Substitutions in a minibinder against a MutT/nudix family protein

Target, a MutT/nudix family protein: MKNRATVLCIQDGKILLVARERAHWALPGGRIKRTEPPEAAARRELEEETGLSVSQISYYFQFQGFSTLHHVFVASLPANAVPEPLNEIARCRWFAPSKIASLSASVPTRGIVDLFVRRIANASGLVPCAF

Starting binder, 93 residues: RRLVRLSPAARRRYRRELRRAARRTPGVDADDVVREYDRLSADQLDRLVTAAVALDDGDDDDADNRILPRMIRYLARGGPVDLSVEEIRRRLR

Structure prediction before any mutation:
Amino acid sequence: MKNRATVLCIQDGKILLVARERAHWALPGGRIKRTEPPEAAARRELEEETGLSVSQISYYFQFQGFSTLHHVFVASLPANAVPEPLNEIARCRWFAPSKIASLSASVPTRGIVDLFVRRIANASGLVPCAF
Amino acid sequence: RRLVRLSPAARRRYRRELRRAARRTPGVDADDVVREYDRLSADQLDRLVTAAVALDDGDDDDADNRILPRMIRYLARGGPVDLSVEEIRRRLR
Repeated sequence: MKNRATVLCIQDGKILLVARERAHWALPGGRIKRTEPPEAAARRELEEETGLSVSQISYYFQFQGFSTLHHVFVASLPANAVPEPLNEIARCRWFAPSKIASLSASVPTRGIVDLFVRRIANASGLVPCAF
Repeated sequence: RRLVRLSPAARRRYRRELRRAARRTPGVDADDVVREYDRLSADQLDRLVTAAVALDDGDDDDADNRILPRMIRYLARGGPVDLSVEEIRRRLR
């Protein structure tokens, strides 16, 4: 089972997705290196793909893909943070969670966002915009 | 070598994704594919998934998007499911 750090960046009720050239939209993230802590991988992949450096990032849940275990983190960004497509990333865009279900997004991305939205809806004291 | 083991929650979730993908697959009846999926025992599903995963050499987030069509085509053509991982893998090609 491969291990991936996957990041929900949330700003103004929207979630950041990235896409490689001619690929599905996906949550930012990547493989956790041998001996690398999952949080360190999350921060590193986010910075490598989007240029964003976050002060707060929290481990939220695990998501099982067919061949990959996603370590899912939630990151809060400063107001007006501007992601920049870097390295292999061709596009960055903010999407409302409701639009992700119909989007050309990777299977894990749709599943993770769906699970996240359900957890927020069921959790006392949490709201979608208060990450 | 290692068998992929899907939790009951993952099995339900991948049922939805499998239906979604099958509806977009030319020449495939999505209801038939879902029916065949639902008939799989947990061990049969785990072996089918393990075989389909073994054919994928990608190390990216799109792996599931490549794996589902393999499973869909196999189920749609009545691929035998009471076989070893290795035998299923050969038939998936």

The target site combines the nonpolar side chains of F63, F66, V107 and P108 with exposed loop backbone, H24 and the charged residues K2, R4, R110, D114 and R118. The binder meets it with helices 1, 3 and 4 and nearby loops. All structures are computer models, and effects on binding are predicted from them rather than measured.

Each trial modifies and is compared with the reference, the best design so far. Substitutions are always in the binder.

1. What does E17W do in helix 1, where the glutamate lies against target V107 and forms a salt bridge with target R110? Prediction: Binding is much weaker, and the starting design remains the reference. Tryptophan touches both residues but cannot pair with the arginine's charge, and binder R20 loses contacts with target A101 and R110. Nonpolar bulk seems a poor exchange for the salt bridge.

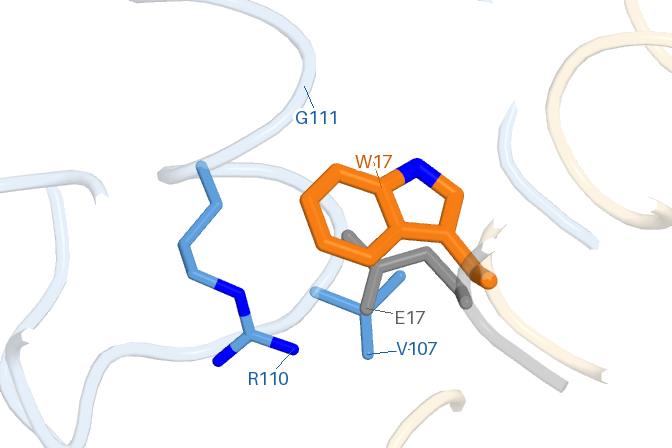
E17W beside target V107 and R110, with the old side chain gray, the new one orange and target residues blue. These views use one predicted model apiece and draw its polar contacts as dashes; the discussion ignores those that don't recur across predictions.

2. In helix 4, binder N65 touches target H24 and hydrogen-bonds to the backbone of target V107. How does N65R fare? Prediction: It binds more weakly and is dropped. Arginine bonds to H24 and the backbone of target A105, but gives up the V107 bond and brings positive charge near target R110. Either change could account for the loss.

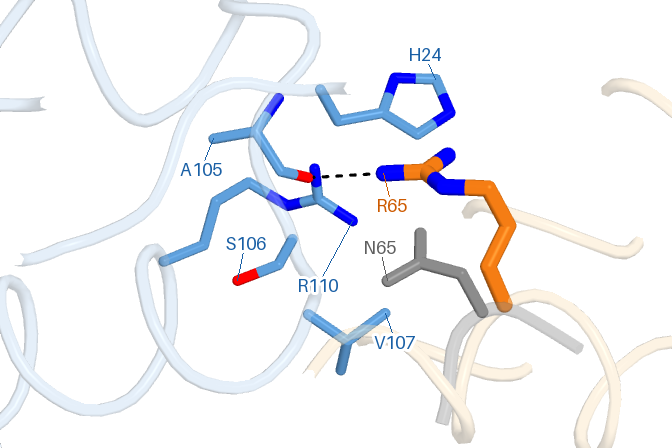
N65R with target H24, A105, V107 and R110.

3. What follows from R13F, at a helix 1 position resting against target F63 and G111? Prediction: Binding is stronger, and this becomes the reference. Phenylalanine keeps those contacts and adds target V107. An aromatic ring probably suits this nonpolar patch better than a charged side chain.

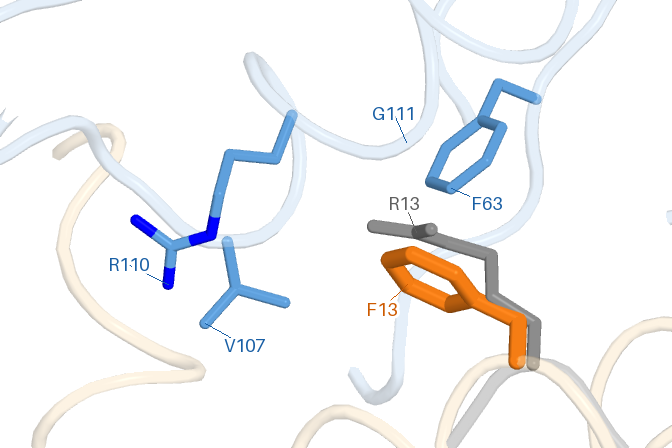
R13F with target F63, V107 and G111.

4. Binder loop residue D61 forms a salt bridge with target R4, touches A26 and hydrogen-bonds to S106 and T109, while binder I67 contacts target F66. What does D61F+I67V do? Prediction: The pair weakens binding greatly and is not kept. Valine still reaches F66, and phenylalanine lies against R4 and A26 without the aspartate's polar bonds. Their loss is the likely cause, though neither substitution is tested alone.

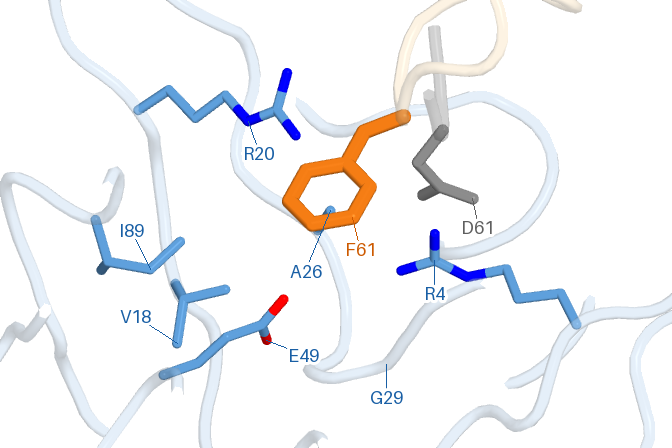
D61F with target R4 and A26.

5. How does N65M+I67L compare, given that the asparagine contacts target H24 and the V107 backbone, and the isoleucine target F66? Prediction: Binding is much weaker, so the reference stands. The new side chains still touch H24 and F66, but methionine lacks the V107 hydrogen bond, and binder D62 loses its hold on H24. These polar losses may matter, although the leucine could contribute too.

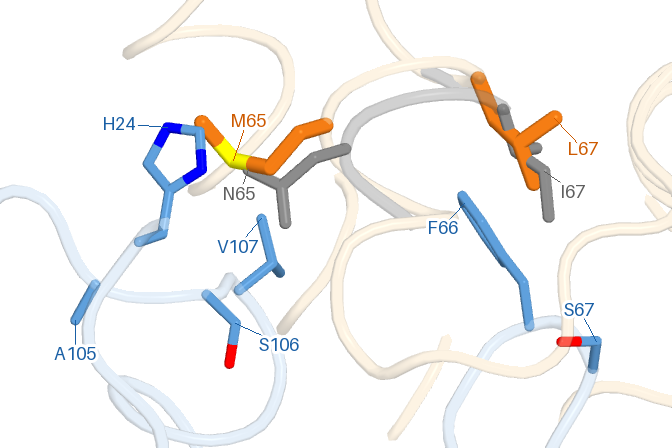
N65M+I67L with target H24, F66 and V107.

6. Binder E17 pairs with target R110, binder D60 grazes target R4 and R20, and binder D62 hydrogen-bonds to target H24. What happens with E17K+D60A+D62K? Prediction: Binding is far weaker, and all three are discarded. The binder cannot be placed reliably, so its new contacts are unknown. Removing three acids and adding two lysines plausibly works against a site rich in positive charge.

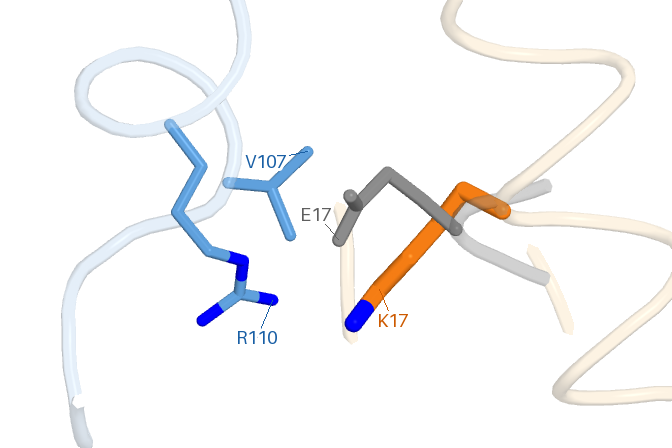
E17K with target V107 and R110.

7. Binder L6, in a loop, touches target F66, while A10 in helix 1 has no consistent target contact. What does L6V+A10Q bring? Prediction: Stronger binding makes this the new reference. Valine retains the F66 contact, and glutamine hydrogen-bonds to the backbone of target Q64. That bond may explain the gain, which comes even though binder D64, I67 and L68 lose contact with F66, but the pair's effects cannot be separated.

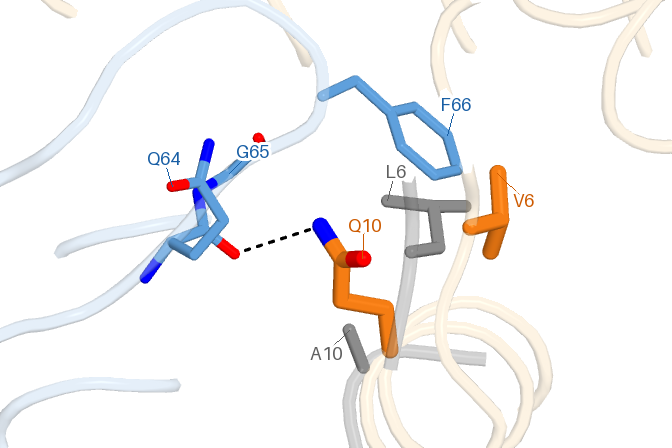
L6V+A10Q with target Q64, G65 and F66.

8. What is the effect of A21I, where the helix 1 alanine makes no lasting contact with the target? Prediction: Binding is essentially unchanged, and the reference keeps alanine. Isoleucine only brushes target V107. Elsewhere, binder I67 and L68 regain target F66 while binder R20 loses backbone bonds to target S102 and L103, so gains and losses may cancel.

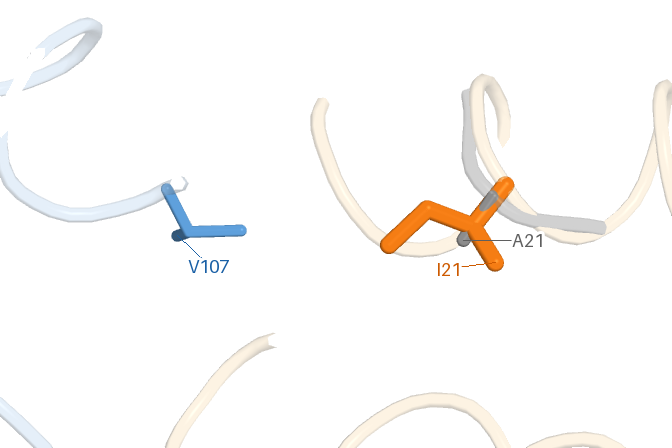
A21I with target V107.

9. How does E17M fare, replacing the glutamate that touches target V107 and pairs with target R110? Prediction: Binding weakens, and glutamate stays. Methionine lies against both residues but, like tryptophan, forms no salt bridge. Together, the two single substitutions suggest that the negative charge matters here.

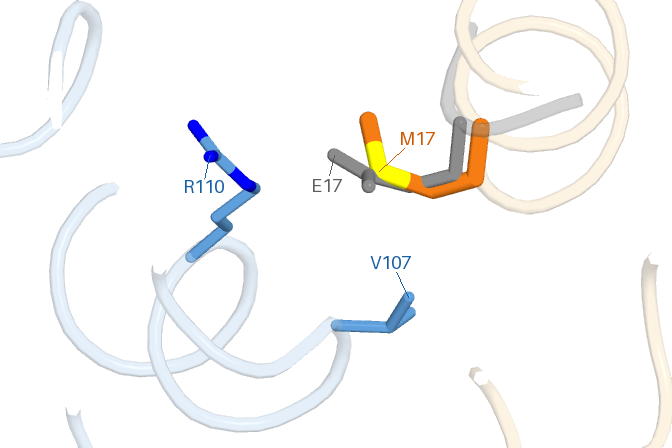
E17M with target V107 and R110.

10. In the reference, binder D56 grazes target K2, binder D59 pairs with target R31, and binder D61 bonds to target R4 and S106. What does D56E+D59W+D61W do to this loop's fit? Prediction: Binding is weaker, and the set is dropped. Binder E56 remains marginal, W59 lies against target K2, N3 and R31, and W61 scarcely reaches target R20. The added packing apparently fails to repay the lost salt bridges, though no single substitution can be blamed.

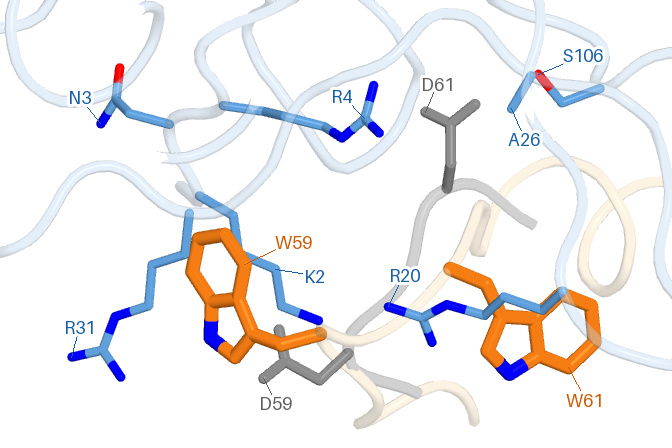
D59W+D61W with target K2, N3, R4, R20 and R31.

11. Binder D64, in helix 4, currently rests against target V107. What comes of D64P? Prediction: Binding is much weaker, leaving the reference as it is. Proline touches target F66, V107 and P108, and binder I67 and L68 regain F66, but binder V6 and M71 lose it. Proline's rigid ring and missing backbone NH may shift the helix; the contacts alone do not explain so large a loss.

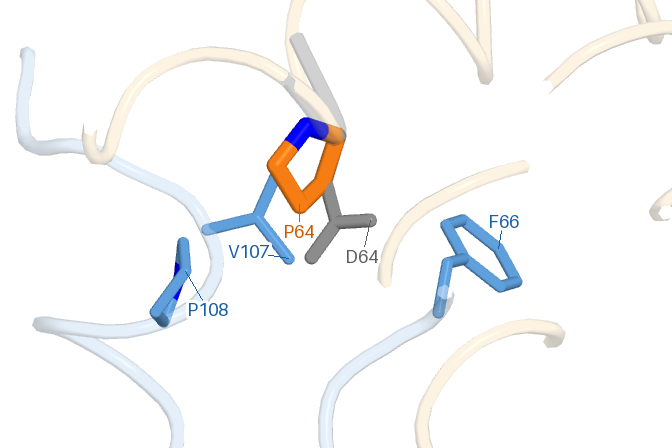
D64P with target F66, V107 and P108.

12. Binder F13 covers target F63, V107 and G111, while binder N65 touches target H24 and bonds to the V107 backbone. How does F13L+N65Y compare? Prediction: It binds far more weakly and is set aside. Leucine keeps the same partners. Tyrosine touches target H24 and S106 and bonds to R110 and the A105 backbone, but loses the V107 bond. That loss, the smaller side chain at binder position 13, or both could be responsible.

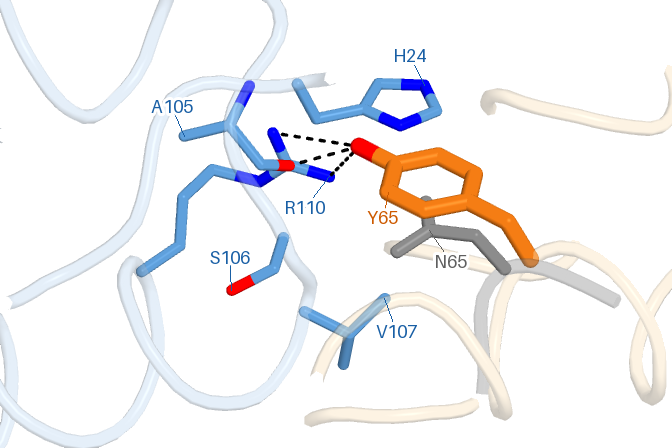
N65Y with target H24, A105, S106, V107 and R110.

13. Binder V6 touches target F66, D46 in helix 3 has no regular target partner, and binder N65 contacts target H24 and the V107 backbone. What does V6L+D46N+N65D do? Prediction: Binding strengthens, and all three enter the reference. The restored leucine touches F66, and binder N46 still has no regular partner. Aspartate keeps the V107 bond while fitting against target H24, S106 and V107, and binder D64 regains its F66 contacts. A short, negative hydrogen-bond acceptor plausibly suits this positively charged site, although its share of the gain is not isolated.

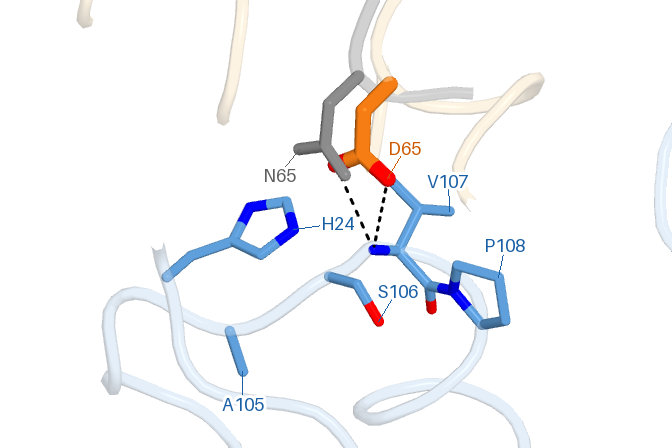
N65D with target H24, S106 and V107.

14. What happens with Y14I, where the helix 1 tyrosine both lies against target F66 and hydrogen-bonds to its backbone? Prediction: Binding becomes much weaker, so tyrosine is retained. Isoleucine still touches F66 but cannot make the bond, and binder L6 loses its F66 contact. Tyrosine's reach and hydroxyl group probably both help.

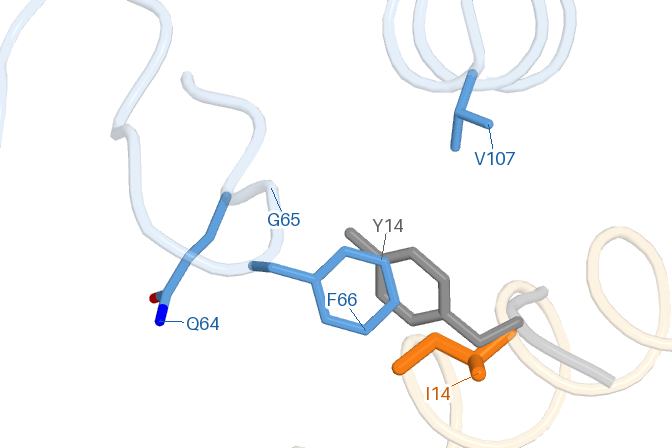
Y14I with target G65, F66 and V107.

15. In helix 1, binder R16 forms a salt bridge with target D114 but also sits near target R118. What does the charge reversal R16E do? Prediction: Binding stays about level, and the reference is unchanged. Glutamate finds no consistent target partner. Losing an attraction and a repulsion together may leave little net effect.

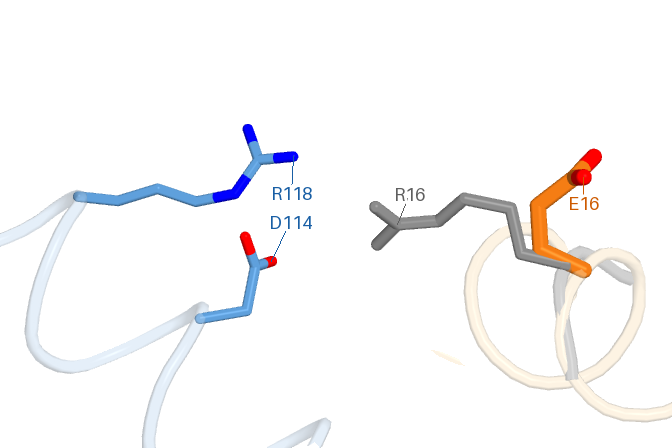
R16E with target D114 and R118.

16. Binder R20, also in helix 1, hydrogen-bonds to the backbones of target S102 and L103 and lies against the similarly charged target R110. How does R20Y fare? Prediction: There is no clear change in binding, and arginine stays. Tyrosine preserves the backbone bonds and touches S102 and R110, so it seems able to do much the same job.

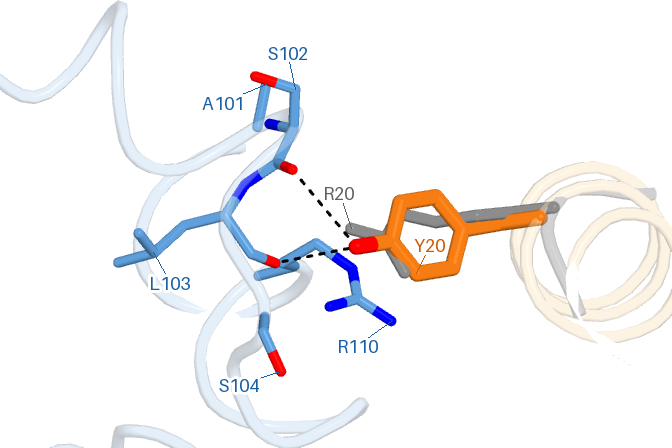
R20Y with target S102, L103 and R110.

17. Binder Y14 and D64 both touch target F66 and bond to its backbone, while binder R20 bonds to target S102 and L103. What results from Y14M+R20E+D64V? Prediction: Binding is far weaker, and none is carried forward. No reliable bound arrangement emerges to show new contacts. Methionine and valine cannot reproduce the side-chain bonds to F66, a plausible cause, but the glutamate may also contribute.

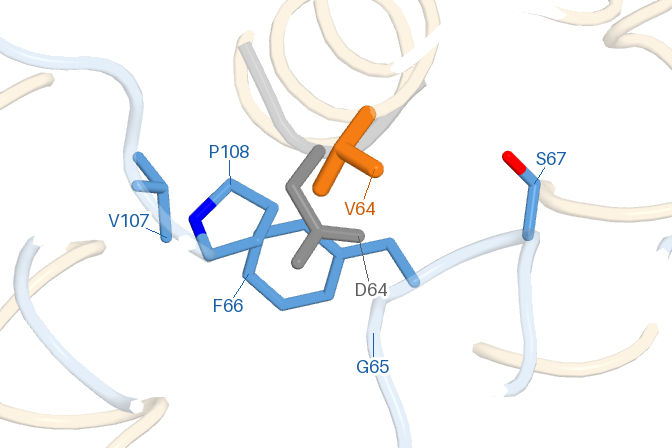
D64V with target F66, V107 and P108.

The best design overall comes from trial 13. It differs from the start by A10Q+R13F+D46N+N65D, its interface is modelled with confidence, and its predicted binding is much stronger than the starting binder's.

Final binder: RRLVRLSPAQRRFYRRELRRAARRTPGVDADDVVREYDRLSADQLNRLVTAAVALDDGDDDDADDRILPRMIRYLARGGPVDLSVEEIRRRLR

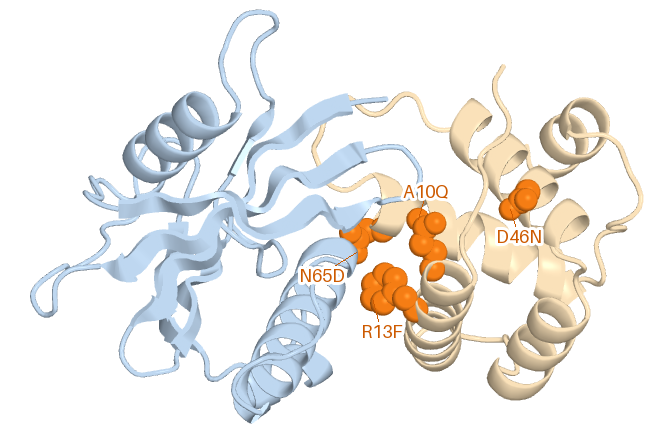
The final complex, with the target pale blue, the binder pale orange and side chains that differ from the start as orange spheres.

The predictions favor a binder that surrounds target F66 with nonpolar side chains, here L6, V49, V53, I67, L68 and M71, and sets phenylalanine at position 13 against target F63, V107 and G111. They also favor hydrogen bonds to the target's loop backbone: tyrosine at 14 and aspartate at 64 for F66, a short acceptor such as aspartate or asparagine at 65 for V107, and possibly glutamine at 10 for Q64. Acidic side chains are preferred opposite target R110 and R4, at binder positions 17 and 61, although the evidence for 61 comes only from combined substitutions.

Binder positions 16, 20 and 21 tolerate the single substitutions tried. The predictions disfavor trading salt bridges for nonpolar bulk, putting lysines in place of the interface acids, placing long side chains at 65 or proline at 64, and giving up the tyrosine at 14.